# Tuning a nanobody against a HIT domain protein

The target is a HIT domain-containing protein from Planctomycetota: MSGPCIFCKITEGVIPSRRIYSDEHCTAFLDIAPLAPGHTLVVPRQHVTNLLDCSADALAAVTRALPRLATALVAATGATGLNLLQNSGASSGQVVMHLHFHLIPRRDGDGLGYRWNAGSYAPGEAESLQDLLIKQLQS

The starting binder is a 115-residue nanobody: QVQLQESGGGLVQPGGSLRLSCAASGSISRFLMMGWYRQPPGKQREWVATIFANGIIEYADSVKGRFAISRDNAKNTVYLQMNDLKPEDTAVYYCNAENRHRNSWGQGTQVTVSS

Predicted complex (target, then binder):
């Protein structure tokens, strides 16, 4: 499928958004279904699907804006915490196939939760996986 | 919960016309774009046309000048007028609706162009 991309159209200004920041590498705008007030999406202008197909240079150019945006969000909302979330692939919850970072302001008692089922390794399993991962990174 | 229902498919002679409809129903979130895709026999699904919430329209090159997408906002329905149909337009046609959080598909309607 090679139809148009919603986030490309937003960065191009074709589809309107509540934009809060823009530079030559990225655009940031409010999520229209926010998990909390100030929930913001930060989106590269370049179309890359997610972290798995993004070059290091492209990623750096977009993520350079995150600290400034995070500081402004906390100041404006009075949040006491912040999540940075990026989903890669449908299994992680990615719906729009254009790389985007969520900045989600948090507060004690906000009801959002943040729990995943922790597991454990069988004997030797963690060491074997560690060795495999180190080998993959040497390729 | 977005429900999409296509209608209007059928058998038509080369050079003929058909009009497809896609009605949205249920608890409908805002649509930023709606469109049509098609899956020819033995091939992957391919994009055909898109209409955006602000009225902007885009077409795949293979259908420009022959197909026209339109929208009736009162009925939450998107249409695909297909003119000058060719055998290569034979496919199952799917309606798609997207916003920033949902990507919904209809069940499809068969279009067969055969002499």

Residues are numbered sequentially along each chain, not by an antibody scheme. The site centres on the target's N-terminal region, with Pro4 in a loop, Ile6, Phe7 and Lys9 on a helix, and Val14 and Ile15 in the following loop. Target Ile32 lies in another loop nearby. All structures and outcomes here are computed, and none has been confirmed by experiment.

## The binding loops and the target's N-terminal region

Problem: What happens when binder Glu98, in CDR3, is mutated to Gln?

Solution: Predicted affinity is about unchanged. Glu98 rests against target Ile6, whereas Gln only grazes it, and binder Trp47 picks up target Ser2. The negative charge appears dispensable. The starting design remains the running best.

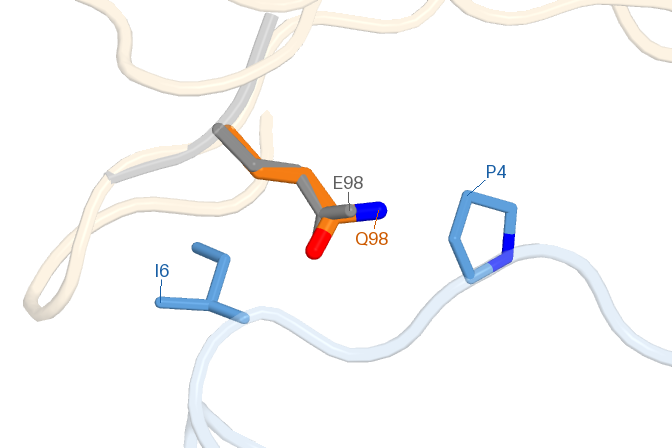
Glu98 to Gln beside target Pro4 and Ile6, with the old side chain gray, the new one orange and target residues blue. These views use one predicted model apiece and draw its polar contacts as dashes; only those that persist from model to model count as bonds in the text.

Problem: How does the binder fare with Leu32 to Arg in CDR1, plus Asn54 to Asp, Ile56 to Ser and Glu58 to Gly in CDR2?

Solution: Predicted affinity decreases sharply, and the variant cannot be placed reliably on the target. Originally, Leu32 meets target Ile6, Asn54 hydrogen-bonds to the backbone of target Val14, Ile56 leans on that valine, and Glu58 forms a salt bridge with target Lys9. Losing hydrophobic surface and a charge pair together is probably costly, but no single mutation can be blamed. All four are dropped.

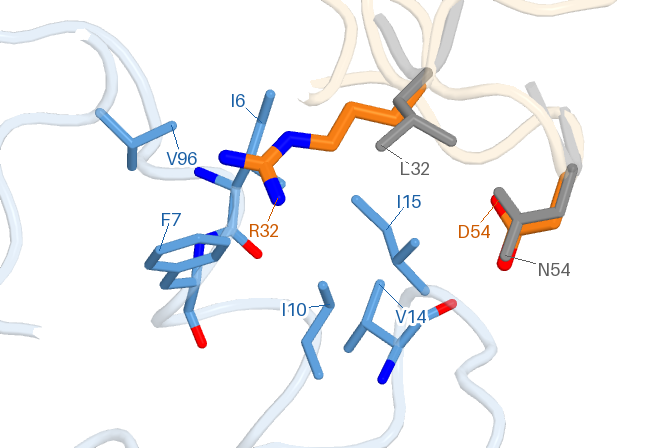
Leu32 to Arg and Asn54 to Asp, overlaid on the earlier pose near target Ile6, Val14 and Ile15.

Problem: What follows from Thr50 to Arg and Phe52 to Ile in CDR2, with Glu98 to Asp and Arg102 to Gly in CDR3?

Solution: A large decrease in predicted affinity, again without a dependable pose, so the set is discarded. In the running best, Thr50 and Phe52 both meet target Pro4, and Phe52 also reaches Lys9 and Ile15. Glu98 touches target Ile6, while Arg102 skims target Val95. A long, charged arginine might crowd the proline, though this round cannot isolate that effect.

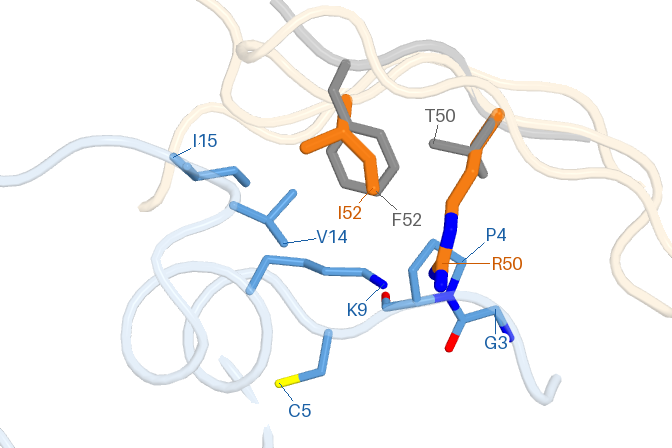
Phe52 to Ile and Thr50 to Arg, overlaid on the earlier pose near target Pro4, Lys9 and Ile15.

Problem: What does Met33 to Trp, in CDR1, do alone?

Solution: Predicted affinity decreases steeply. Methionine fits against target Pro4 and Ile6, while the tryptophan variant has no convincing bound arrangement. The space likely suits a flexible chain better than a rigid double ring. Met33 stays.

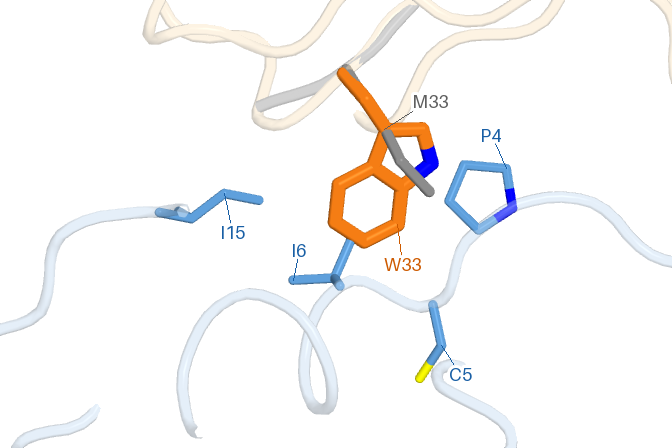
Met33 to Trp, overlaid on the earlier pose near target Pro4, Cys5, Ile6 and Ile15.

Problem: How does a hydrophobic mutation in CDR3, Glu98 to Ile, compare?

Solution: Predicted affinity holds roughly level, and Glu98 stays. Isoleucine leaves target Ile6 and brushes Val95 and Val96. Binder Phe52 gains Ile6, but binder Met33 loses Pro4 and Ile6, and binder His101 loses target Ala33. The contacts rearrange without apparent benefit.

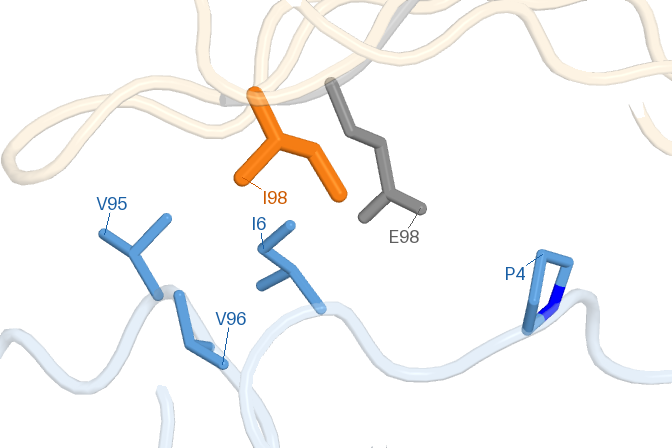
Glu98 to Ile with target Pro4, Ile6, Val95 and Val96.

Problem: What is the effect of Phe52 to Leu in CDR2?

Solution: Predicted affinity increases, and Leu52 enters the running best. Phenylalanine lies against target Pro4, Lys9 and Ile15, while leucine only lightly meets Val14 and Ile15. Binder Leu32 gains Ile15, and binder Ile56 loses Val14. These contacts do not explain the gain.

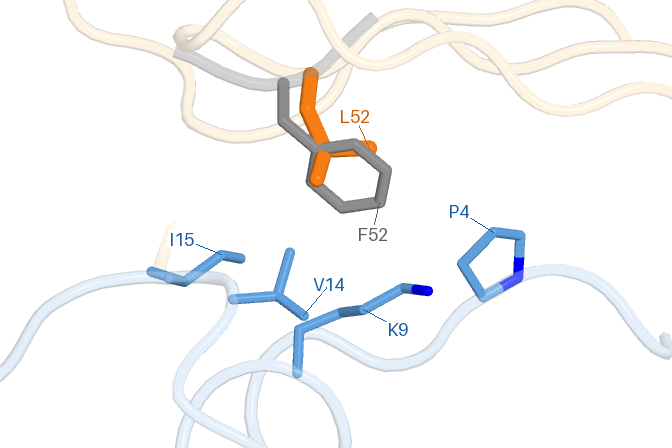
Phe52 to Leu with target Pro4, Lys9, Val14 and Ile15.

## CDR3 and the target's helix and strands

Problem: With Leu52 in place, what does Arg100 to Phe in CDR3 do?

Solution: It increases predicted affinity and is carried forward. Arginine contacts target Phe29 and Ile32 and hydrogen-bonds to the backbone of Leu30. Phenylalanine gives up that bond but nestles among target Ile6, Phe7, Ile10, Phe29, Asp31, Ile32 and Leu41. This largely hydrophobic pocket plausibly prefers a ring to a charge, which is expensive to bury. The gain comes despite binder Leu32 losing target Ile15 and binder His101 losing target Ala33.

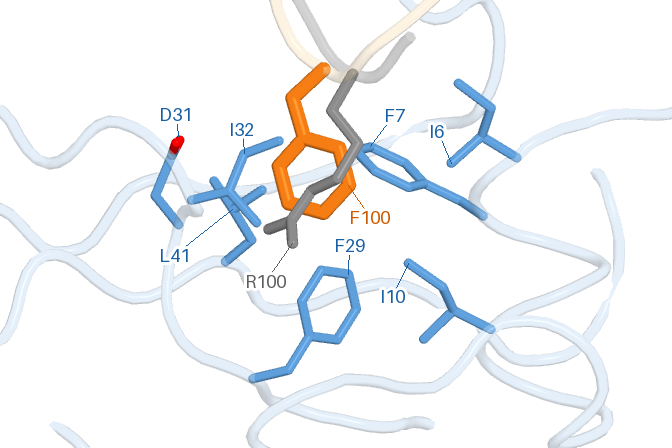
Arg100 to Phe among target Ile6, Phe7, Ile10, Phe29, Asp31, Ile32 and Leu41.

## CDR2, CDR3 and the target's loops

Problem: What comes of combining Leu52 to Tyr, Ala53 to Ile and Asn54 to Thr in CDR2 with Glu98 to Gln in CDR3?

Solution: Predicted affinity increases, and all four join the running best. Leu52 contacts target Ile15, whereas Tyr52 spans Pro4, Lys9, Val14 and Ile15. Ile53 grazes target Pro16, where alanine has no steady contact. Thr54 keeps the hydrogen bond to the Val14 backbone and adds packing against Pro16, and Gln98 settles more closely on target Ile6. Binder Leu32 trades Ile6 for Ile15, and binder Ile56 regains Val14. Broader coverage of the target's Val14 to Pro16 loop may help, but the credit belongs to the group.

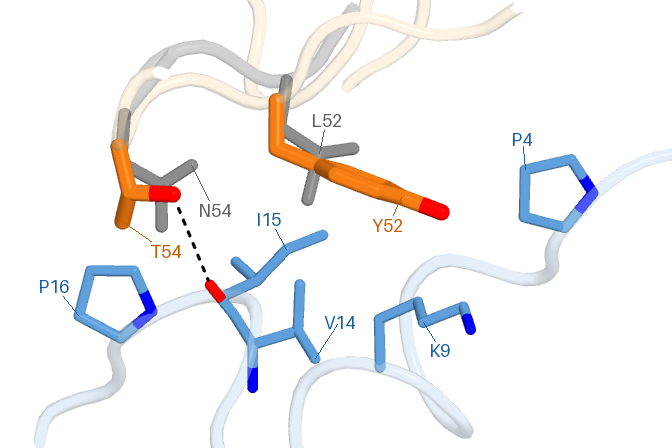
Leu52 to Tyr and Asn54 to Thr with target Pro4, Lys9, Val14, Ile15 and Pro16.

Problem: How does Ile56 to Met, in CDR2, fare?

Solution: Predicted affinity barely moves, so Ile56 remains. Both side chains lean on target Val14, suggesting that this hydrophobic contact does not require branching.

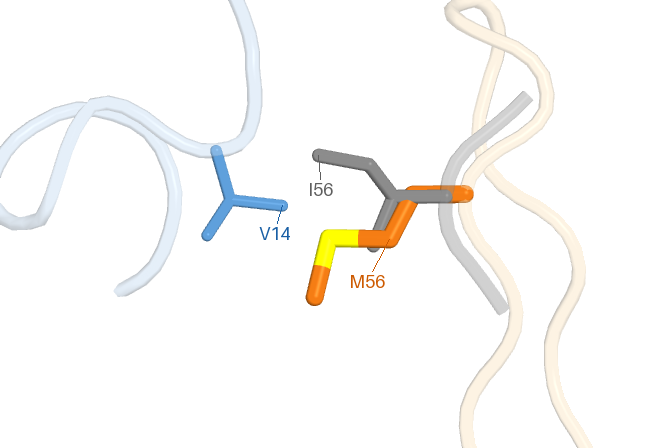
Ile56 to Met beside target Val14.

Problem: What about Asn99 to Ser in CDR3?

Solution: There is no clear change in predicted affinity, and Asn99 stays. Asparagine rests on target Ile32. The smaller serine only brushes Ile6, Ile32 and Val96, while binder Leu32 regains Ile6. Close packing at position 99 seems optional.

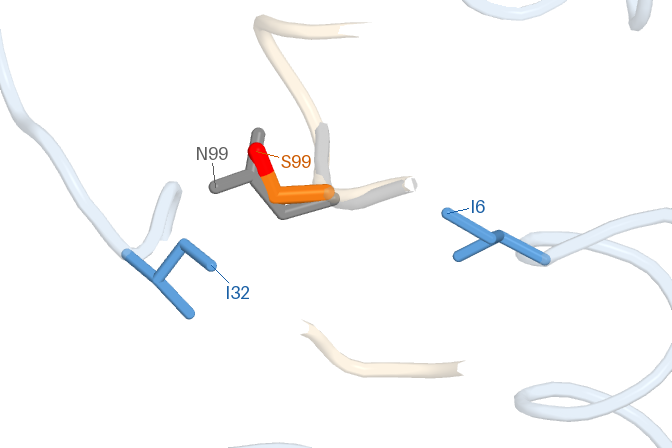
Asn99 to Ser beside target Ile6 and Ile32.

Problem: What happens in CDR2 with Tyr52 to Ile?

Solution: Predicted affinity is much the same, and tyrosine is retained. Isoleucine keeps target Lys9 and Ile15 but loses Pro4 and Val14, and binder Ile56 also loses Val14. Binder Leu32 and Met33 gain target Ile6 and Ile15 respectively, perhaps compensating.

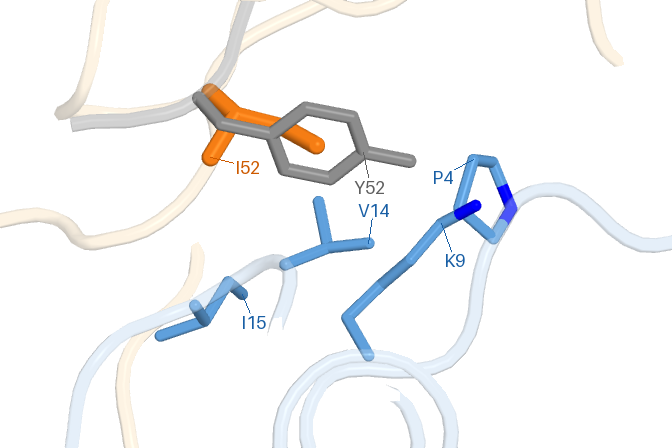
Tyr52 to Ile with target Pro4, Lys9, Val14 and Ile15.

Problem: And with Tyr52 to Met?

Solution: This too leaves predicted affinity about level, so Tyr52 stays. Methionine holds target Pro4, Lys9 and Ile15, but not Val14. Binder Leu32, Met33 and Trp47 gain target Ile6, Ile15 and Ser2 respectively, while binder Tyr37 and Gln98 lose target Gly3 and Ile6. An aromatic ring appears unnecessary here.

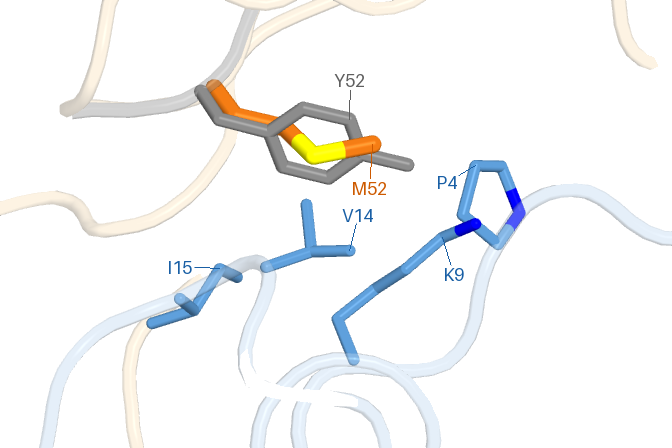
Tyr52 to Met with target Pro4, Lys9, Val14 and Ile15.

## Around target Ile32

Problem: How does the binder respond to Asn99 to Lys in CDR3?

Solution: Predicted affinity decreases, and the mutation is dropped. Lysine exchanges asparagine's packing against target Ile32 for glancing contacts with Ile6, Ile32 and Val96, and binder Met33 gains target Ile15. Serine makes the same light contacts without penalty, so lysine's length or charge may be the cause.

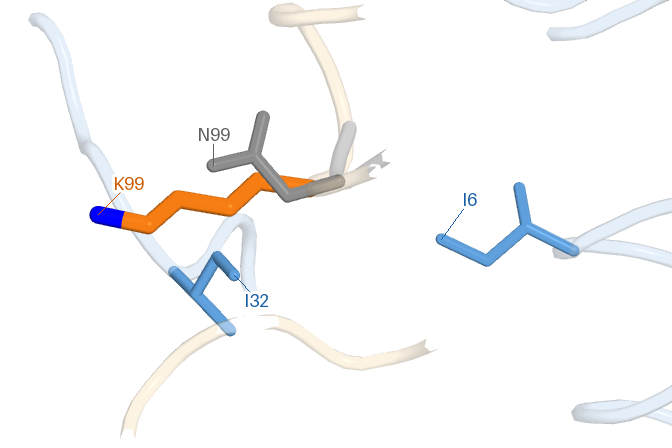
Asn99 to Lys beside target Ile6 and Ile32.

Problem: What does adding a hydroxyl next door, through Phe100 to Tyr, do?

Solution: Predicted affinity is essentially steady, and Phe100 stays. Tyrosine touches the same target residues, so the pocket seems to accept the hydroxyl without rewarding it.

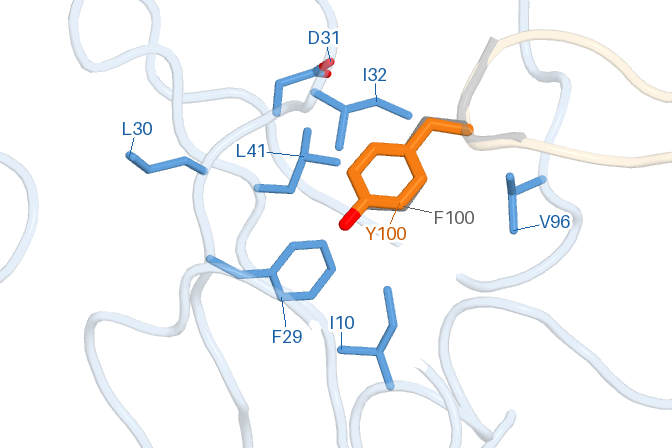
Phe100 to Tyr with target Ile10, Phe29, Asp31, Ile32 and Leu41.

Problem: What results from Tyr52 to Phe and Thr54 to Asn in CDR2, with Gln98 to Glu and Phe100 to Ile in CDR3?

Solution: Together they decrease predicted affinity, and the running best stands. Ile100 keeps only target Phe7, Ile32 and Leu41. Phe52 loses target Val14, and Asn54 keeps its hydrogen bond but loses target Pro16. Glu98 still meets target Ile6, which binder Leu32 regains. An underfilled pocket and thinner loop coverage could both contribute, and this round cannot separate them.

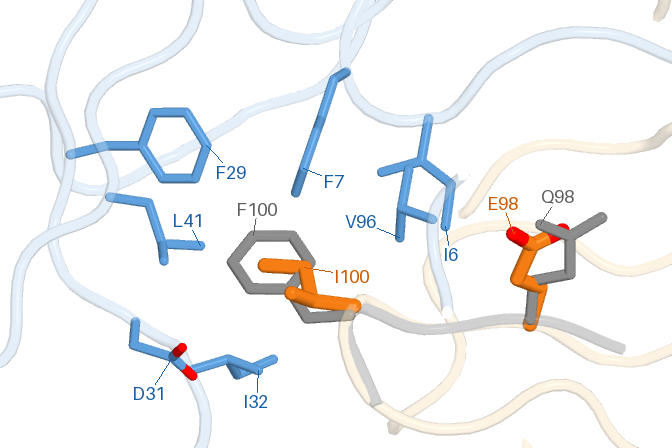
Phe100 to Ile and Gln98 to Glu with target Ile6, Phe7, Phe29, Ile32 and Leu41.

## The whole interface

The best design overall comes from round 8: QVQLQESGGGLVQPGGSLRLSCAASGSISRFLMMGWYRQPPGKQREWVATIYITGIIEYADSVKGRFAISRDNAKNTVYLQMNDLKPEDTAVYYCNAQNFHRNSWGQGTQVTVSS

It carries Phe52 to Tyr, Ala53 to Ile, Asn54 to Thr, Glu98 to Gln and Arg100 to Phe. Its predicted affinity is far higher than the starting design's, and its interface is modelled with confidence.

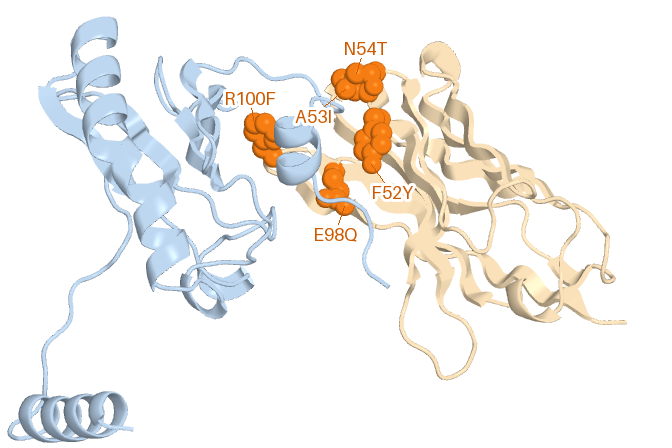
The final complex, with the target pale blue, the binder pale orange and side chains that differ from the start as orange spheres.

The predictions favor an aromatic residue, Phe or Tyr, at binder position 100, filling the hydrophobic pocket between the target's helix and strands. They also favor a CDR2 that covers target Val14 to Pro16. Tyr, Ile and Met serve comparably at position 52, as do Ile and Met at 56. Thr54 bonds to the target backbone, though it and Ile53 are supported only as part of a group. Position 98 is tolerant, and 99 accepts small polar Asn or Ser.

The favored design keeps binder Met33, Trp47 and Thr50 around target Pro4, and binder Glu58 paired with target Lys9. Its framework also reaches target Met1 and Gly3, and its His101 hydrogen-bonds to target Asp31. The predictions argue against Trp at 33, Lys at 99, and combinations that put charges at packing positions 32 or 50 while altering other contacts.